# Designing a minibinder for a YlxR domain-containing protein

The target is a bacterial YlxR domain-containing protein.

Target sequence: MKRDRRPRRSCLGCNAADGQSALLRIVIEHSGELKVDRLGTGRGGYLHQMESCWESFLRRKSLYRAFRQEVTRPAKEKLVLALRAGY

Starting binder: QREREARRRIRRMERRLERMLEYYMRNGAGEEGLAELRRVNRRLMRLLLRQIDRAERLGDRRERRRYFELAQRIDRRFLRRFNRLKRRLRRAQ

Predicted starting complex, target first:
Amino acid sequence: MKRDRRPRRSCLGCNAADGQSALLRIVIEHSGELKVDRLGTGRGGYLHQMESCWESFLRRKSLYRAFRQEVTRPAKEKLVLALRAGY
Amino acid sequence: QREREARRRIRRMERRLERMLEYYMRNGAGEEGLAELRRVNRRLMRLLLRQIDRAERLGDRRERRRYFELAQRIDRRFLRRFNRLKRRLRRAQ
Repeated sequence: MKRDRRPRRSCLGCNAADGQSALLRIVIEHSGELKVDRLGTGRGGYLHQMESCWESFLRRKSLYRAFRQEVTRPAKEKLVLALRAGY
Repeated sequence: QREREARRRIRRMERRLERMLEYYMRNGAGEEGLAELRRVNRRLMRLLLRQIDRAERLGDRRERRRYFELAQRIDRRFLRRFNRLKRRLRRAQ
């Protein structure tokens, strides 16, 4: 059994740090669309798979530090709906 | 035409989910009942996501907003009752 040795990351919703195995990794595509990326590399954000964290994430005014570009509210909304649909 | 059919499918699915939730709220839900509820809600959310994707491709901002708000309303009501059923099951174990 292998433990997760990766650094802890803060959730984009609640700001609490957690192990990466407890978080969904979120990346932004060239189109500006947000996606869950379980296998990819590169810059991304992290988000608990919890309704309260998703609601807080939607209320965030800026995600520039995580994604190094503007993230529109429609893009955040679509990601949350995809998470609710079981991505 | 296709839009009307999609709306009917979504409403049929919404009514099915509501009936299931009413039943389980009265009678309690086991693990299989909870799994069934989750599967039906996820299918409904996928139907709504497809309509949102279509509205985006067509540039129809009003329909996009309408479907997204409907999806949020349905899922919030679902999660509230679903989580209550989960807590009831855990207390019974």

All structures and effects on binding described here come from computation, not from experiment.

## Design 1: F68R

With F68R in the binder's third helix, the modelled interaction gets weaker. F68 rests against E77 and L81 of a target helix, whereas the arginine variant cannot be placed reliably. Arginine could in principle pair with E77, but a long, charged side chain probably suits the greasy L81 poorly.

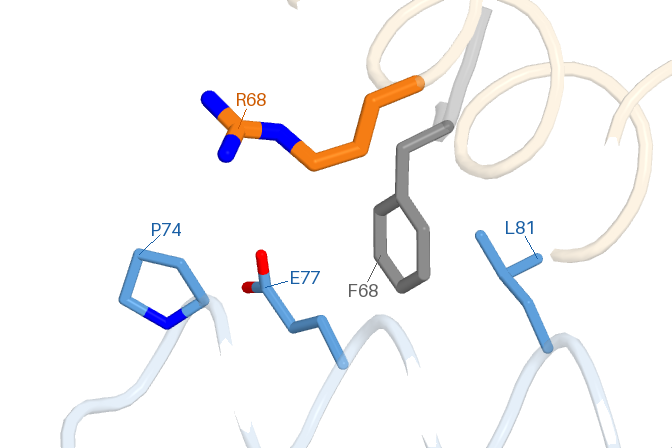
F68R near target P74, E77 and L81, with the old side chain in gray, the new one in orange and target residues in blue. In every panel, a dashed line is a polar contact in that particular model; the text follows the consensus of the predictions, so the two can differ.

## Design 2: R46M/F68N

R46M/F68N is predicted to bind more weakly than the starting design. R46, in the binder's second helix, donates a hydrogen bond to the backbone of target A85, which methionine's side chain cannot do. Asparagine also offers target L81 less nonpolar surface than F68. Either loss could matter, and the new pose is too uncertain to tell.

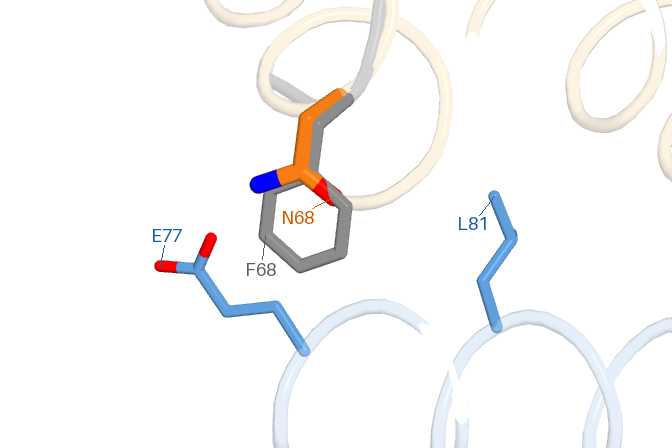
F68N laid onto the earlier pose, beside target E77 and L81.

## Design 3: I52Q/F68M

Computed binding goes down with I52Q/F68M, so the starting design remains the current lead. Binder I52 and F68 meet target L81 from the second and third helices. Making one polar and the other flexible may loosen that hydrophobic enclosure, though no dependable pose confirms it.

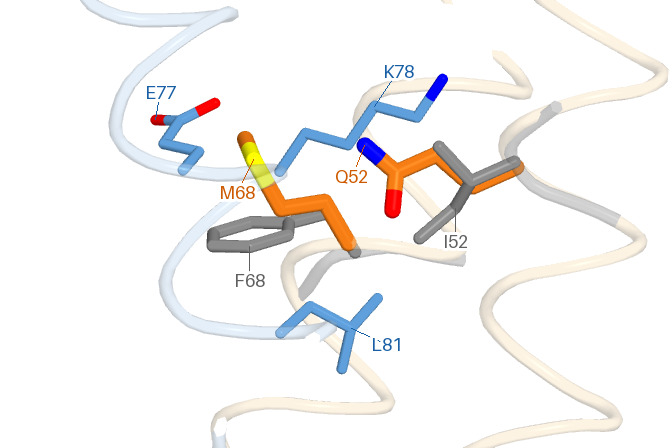
I52Q/F68M laid onto the earlier pose, with target E77, K78 and L81.

## Design 4: F68L/D75S

For F68L/D75S the predicted effect is positive, and this becomes the current lead. L68 keeps the contact with target E77 but leans on K78 in place of L81, and binder E56 also settles against K78. In the third helix, D75 forms a salt bridge with target R84 but sits near the like-charged E51. Neutral serine gives up both the attraction and the repulsion while still touching R84. Better fit or relieved repulsion could explain the gain.

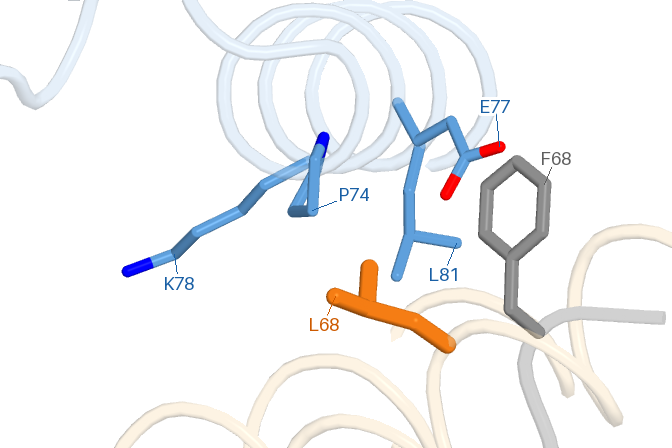
F68L among target P74, E77, K78 and L81.

## Design 5: D53L/Q72I

The modelled interaction gets much weaker with D53L/Q72I, and no reliable pose emerges. D53, in the second helix, forms a salt bridge with target K78 that leucine cannot replace. Q72, in the third, only grazes target L58, E77 and R84. The lost charge pair is a plausible cause, but isoleucine's share is unknown.

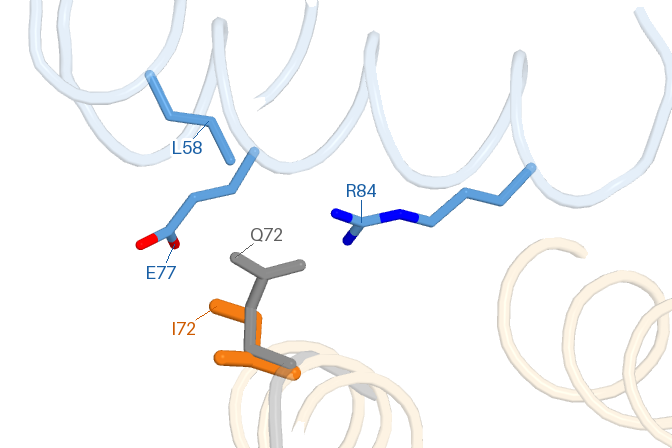
Q72I laid onto the earlier pose, near target L58, E77 and R84.

## Design 6: R46T/R64M

R46T/R64M is predicted to be tolerated, without displacing the current lead. Threonine loses R46's hold on target A85, while M64, in the third helix, lies against target P74, which the arginine only brushes. The pose shifts: binder R65 and Q72 gain polar links to target E77, binder M45 and L49 lose some packing, and binder D53 nears the like-charged target E33. Gains and losses appear to cancel.

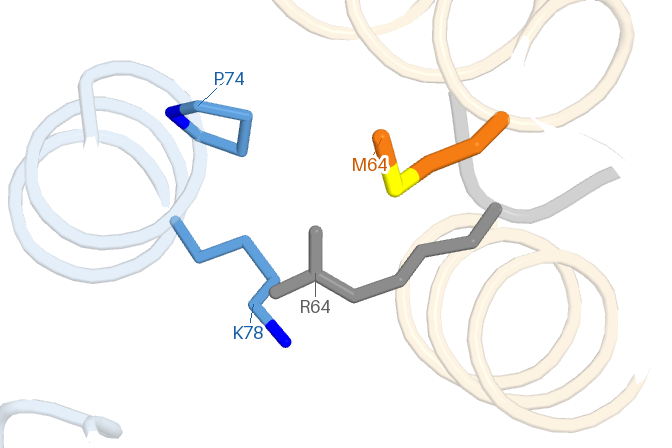
R64M beside target P74 and K78.

## Design 7: L68P/A71V

L68P/A71V is predicted to be severely damaging. L68 lies along target E77 and K78, and A71, about a turn further on, touches target L81. Proline lacks the backbone NH needed for helical hydrogen bonding, and valine may crowd a space that alanine fits. With no trustworthy pose, both explanations remain inferences.

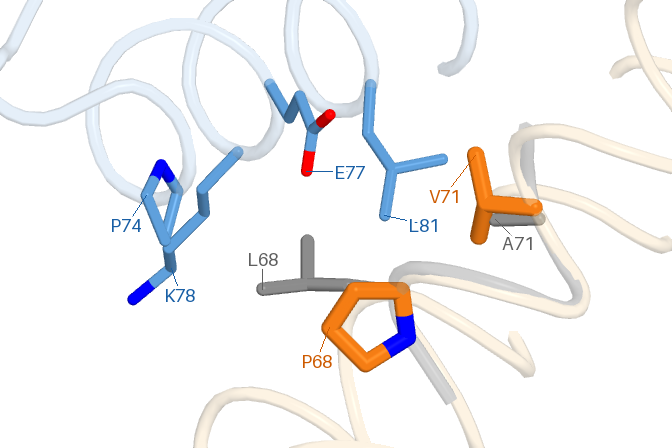
L68P/A71V laid onto the earlier pose, with target P74, E77, K78 and L81.

## Design 8: R42W

Computed binding falls sharply with R42W alone. R42, in the second helix, lies over target A85 and G86, where the target helix ends. The tryptophan variant finds no convincing placement, perhaps because a broad, rigid ring cannot follow this surface as flexible arginine does.

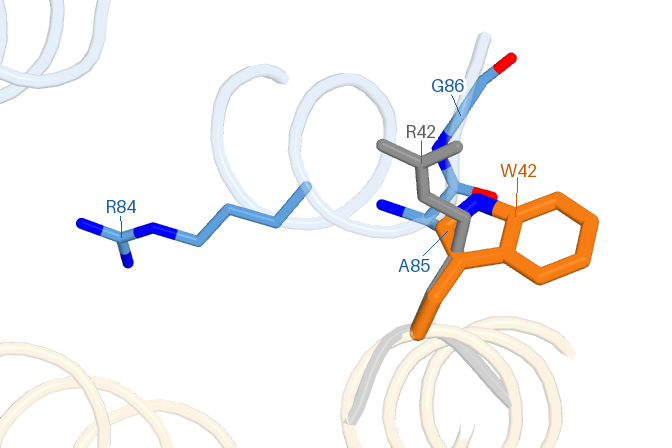
R42W laid onto the earlier pose, next to target R84, A85 and G86.

## Design 9: L68M

The predicted effect of L68M is negative. Methionine retains leucine's contacts with target E77 and K78 and also reaches L81. However, binder R42 loses its packing with target A85, and binder M45 with target R84. The longer side chain may reseat the binder, gaining a local contact at a cost elsewhere.

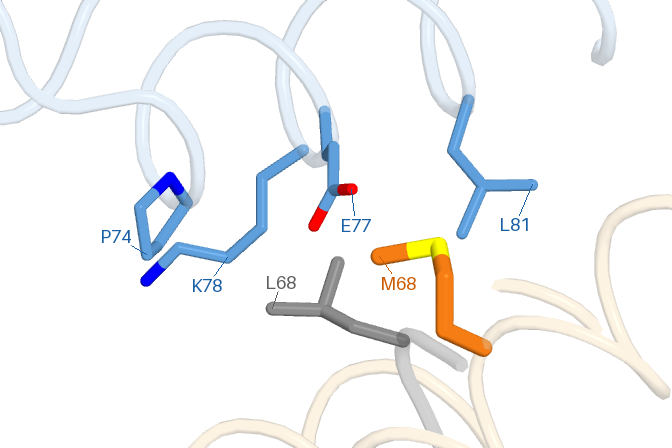
L68M with target P74, E77, K78 and L81.

## Design 10: R46K/S75F

R46K/S75F leaves computed binding about the same and is not carried forward. Lysine keeps the charge but loses the hydrogen bond to target A85. F75 spreads across target E51, R84 and Y87, and binder R42 gains a hydrogen bond to the Y87 backbone. There is evidently room for a ring at 75, whose added contact may offset the loss at 46.

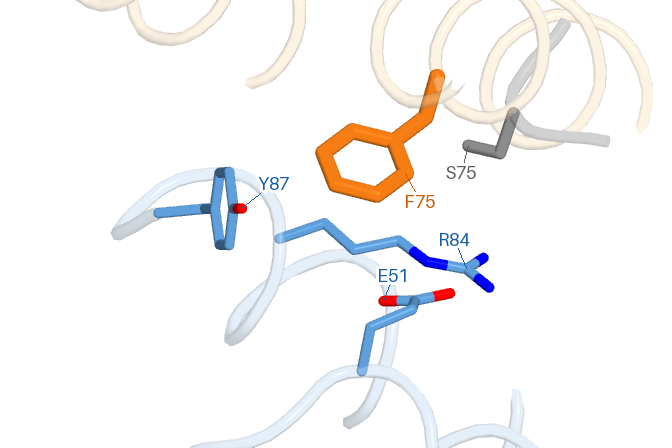
S75F near target E51, R84 and Y87.

## Design 11: L68I

The L68I variant is predicted to bind more weakly. Isoleucine still touches target E77 but no longer K78. It is an isomer of leucine that branches closer to the backbone, so shape probably matters here more than hydrophobicity alone.

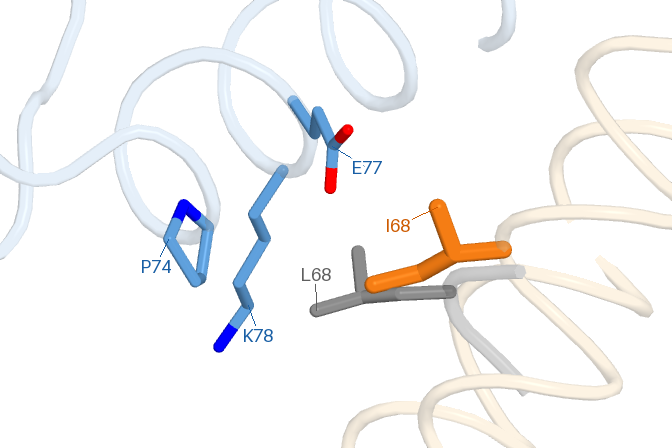
L68I beside target P74, E77 and K78.

## Design 12: S75R/L79Q

For S75R/L79Q the predicted effect is strongly negative, and the pose becomes uncertain. S75 touches target R84, so arginine here could bring like charges together. L79, a turn further along the third helix, rests on target E51, and glutamine makes it polar. Repulsion is a reasonable suspect, but the edits cannot be separated.

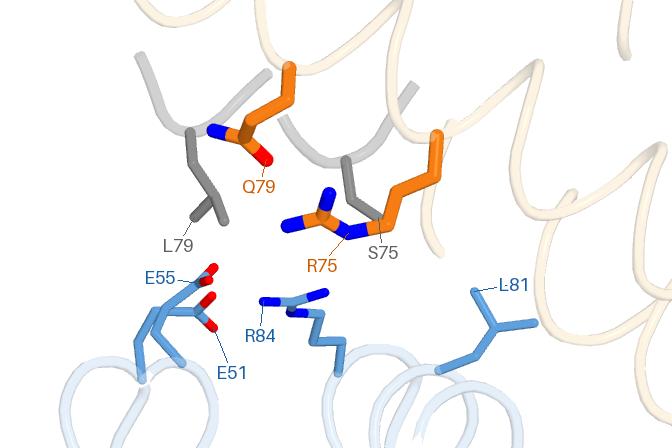
S75R/L79Q with target E51, E55, L81 and R84.

## Design 13: Q72F

Q72F makes the modelled interaction weaker. Phenylalanine turns a glancing contact with target E77 into real packing, but binder R42 and R46 lose their packing with target A85, and binder M45 with target R84. The bulky ring may lever the second helix away from the target.

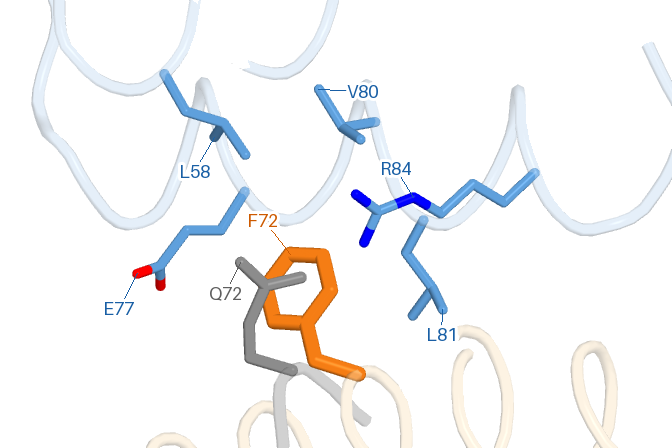
Q72F among target L58, E77, V80, L81 and R84.

## Design 14: M25L/M45L

M25L/M45L is predicted to bind more tightly and becomes the current lead. Position 25, in the first helix, has no lasting target contact before or after. L45, in the second, meets target L81, R84 and A85 just as methionine does, while binder R46 loses some packing with A85. These contacts do not explain the gain. Leucine's lower flexibility might help at either position.

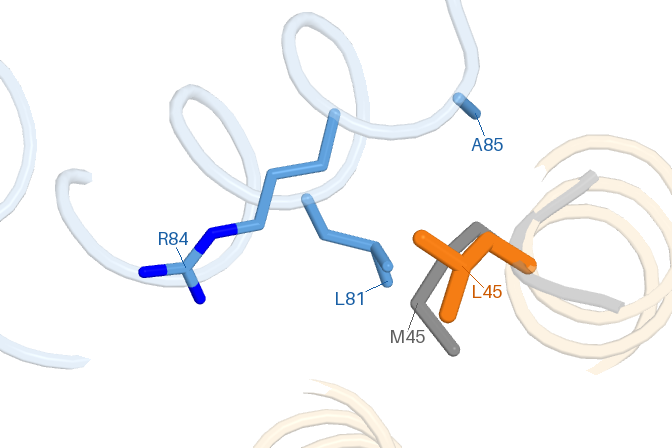
M45L beside target L81, R84 and A85.

## Design 15: L68N/L79H

Computed binding hardly moves with L68N/L79H, and the current lead stays. N68 trades leucine's packing along target P74, E77 and K78 for a hydrogen bond to E77. H79 touches target R84 as well as E51, and binder S75 switches from packing to hydrogen bonding with R84. Near target E33, binder R64 loses a salt bridge and binder D53 brings a like charge. The new polar contacts seem to balance the losses.

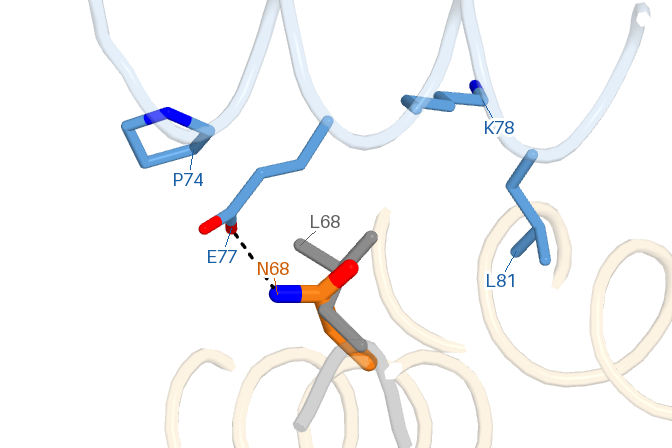
L68N with target P74, E77, K78 and L81.

## Design 16: L68F/L79V

L68F/L79V is predicted to be damaging. The restored phenylalanine touches target E77 and L81 but leaves P74 and K78, while V79 still reaches target E51. Binder I52, R64 and S75 also lose contacts with target K78, E33 and R84, respectively. This is consistent with leucine fitting better at 68, although valine may contribute.

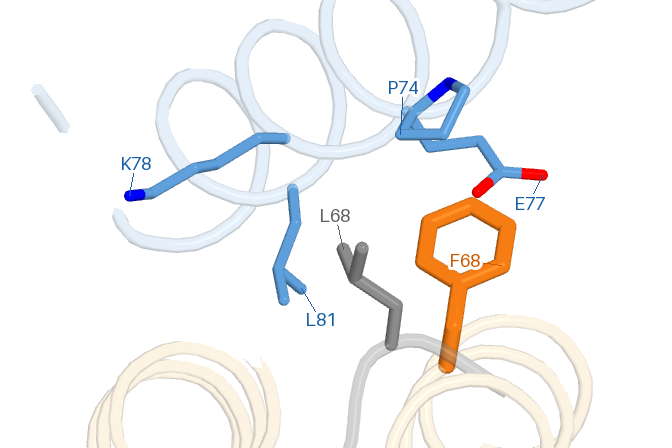
L68F with target P74, E77, K78 and L81.

## Design 17: R46L/L79I

With R46L/L79I, computed binding goes down. L46 lies against target A85 and Y87 but cannot make arginine's backbone hydrogen bond. I79 keeps target E51 and adds R84. The missing hydrogen bond may count, but designs 6 and 10 lose it without a net penalty, so the cause is unsettled.

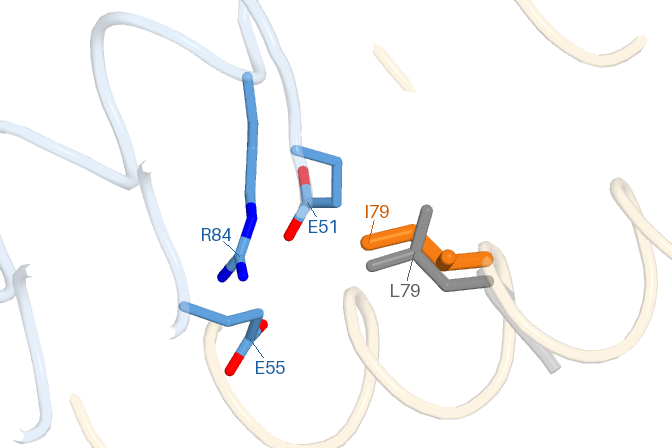
L79I near target E51, E55 and R84.

## Design 18: Q72V

Q72V is predicted to be advantageous and becomes the current lead. Valine sits against target E77, which glutamine only skims. Binder S75 exchanges packing for a hydrogen bond with target R84, and binder L79 reaches R84 too, while binder L45 loses target L81. Phenylalanine also reaches E77, so valine's advantage probably lies in doing so with little bulk.

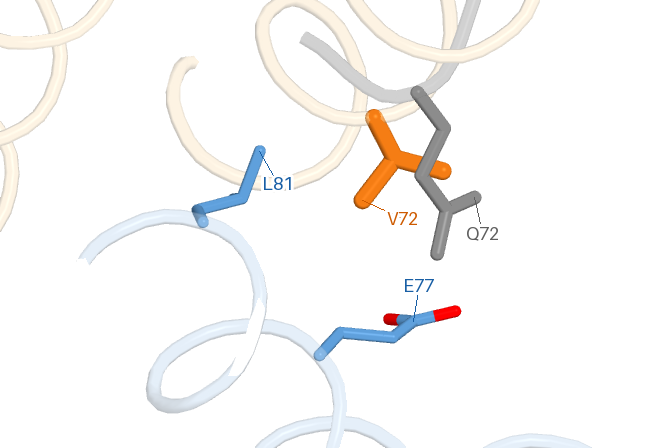
Q72V beside target E77 and L81.

## Design 19: R9A/R38G

The predicted effect of R9A/R38G is neutral, and the edits are not kept. Positions 9 and 38, in the first and second helices, make no persistent target contact before or after, which probably explains why their arginines are dispensable.

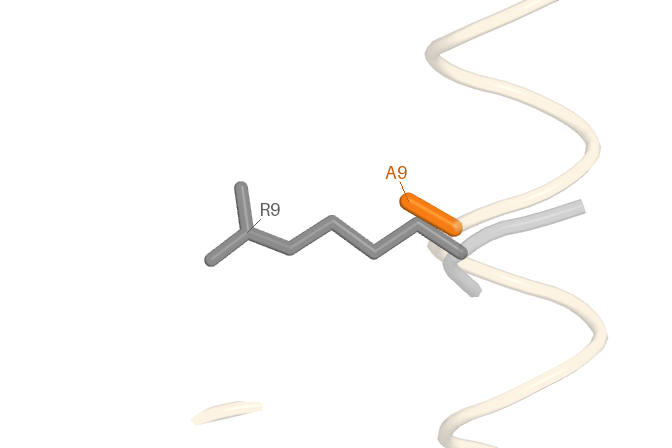
R9A, with no target residue close enough to be drawn.

## The resulting binder

The best design overall is design 18, carrying M25L/M45L/F68L/Q72V/D75S. It is predicted to bind much more tightly than the starting design, with a confidently modelled interface.

Final binder: QREREARRRIRRMERRLERMLEYYLRNGAGEEGLAELRRVNRRLLRLLLRQIDRAERLGDRRERRRYLELAVRISRRFLRRFNRLKRRLRRAQ

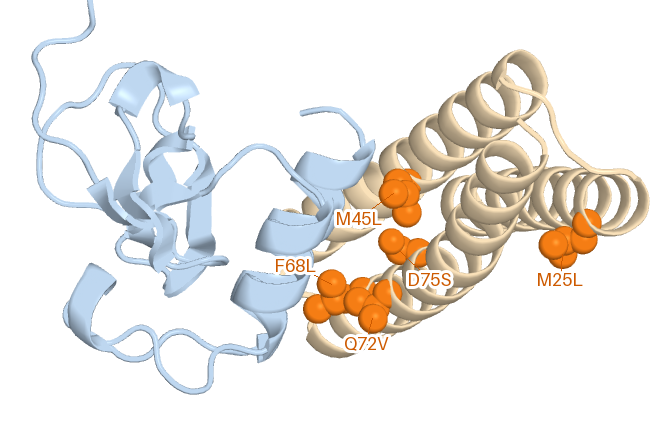
The whole final complex, with the target pale blue, the binder pale orange and side chains that differ from the start as orange spheres.

## What this target wants from a binder

The predictions favor a binder whose second and third helices cradle the target helix bearing P74, E77, K78, L81, R84 and A85. Compact nonpolar side chains supply the packing: binder L45 against target R84 and A85, L49 against L81 and A82, I52 against K78, and A71 against L81. Leucine is preferred to methionine or isoleucine at binder position 68, and valine to glutamine or phenylalanine at 72.

Around this core, the favored design keeps acidic D53 and E56 opposite target K78, and arginines at 42 and 46 over target A85, with 46 the more forgiving. Neutral S75 hydrogen bonds to target R84, with binder L79 alongside, although both positions accept alternatives in some combinations.

The predictions argue against large rings at binder positions 42 and 72. Less certainly, since these edits come in pairs, they discourage proline at 68, losing the acid at 53 and placing arginine at 75. An added contact is worth judging by what it does to the rest of the interface.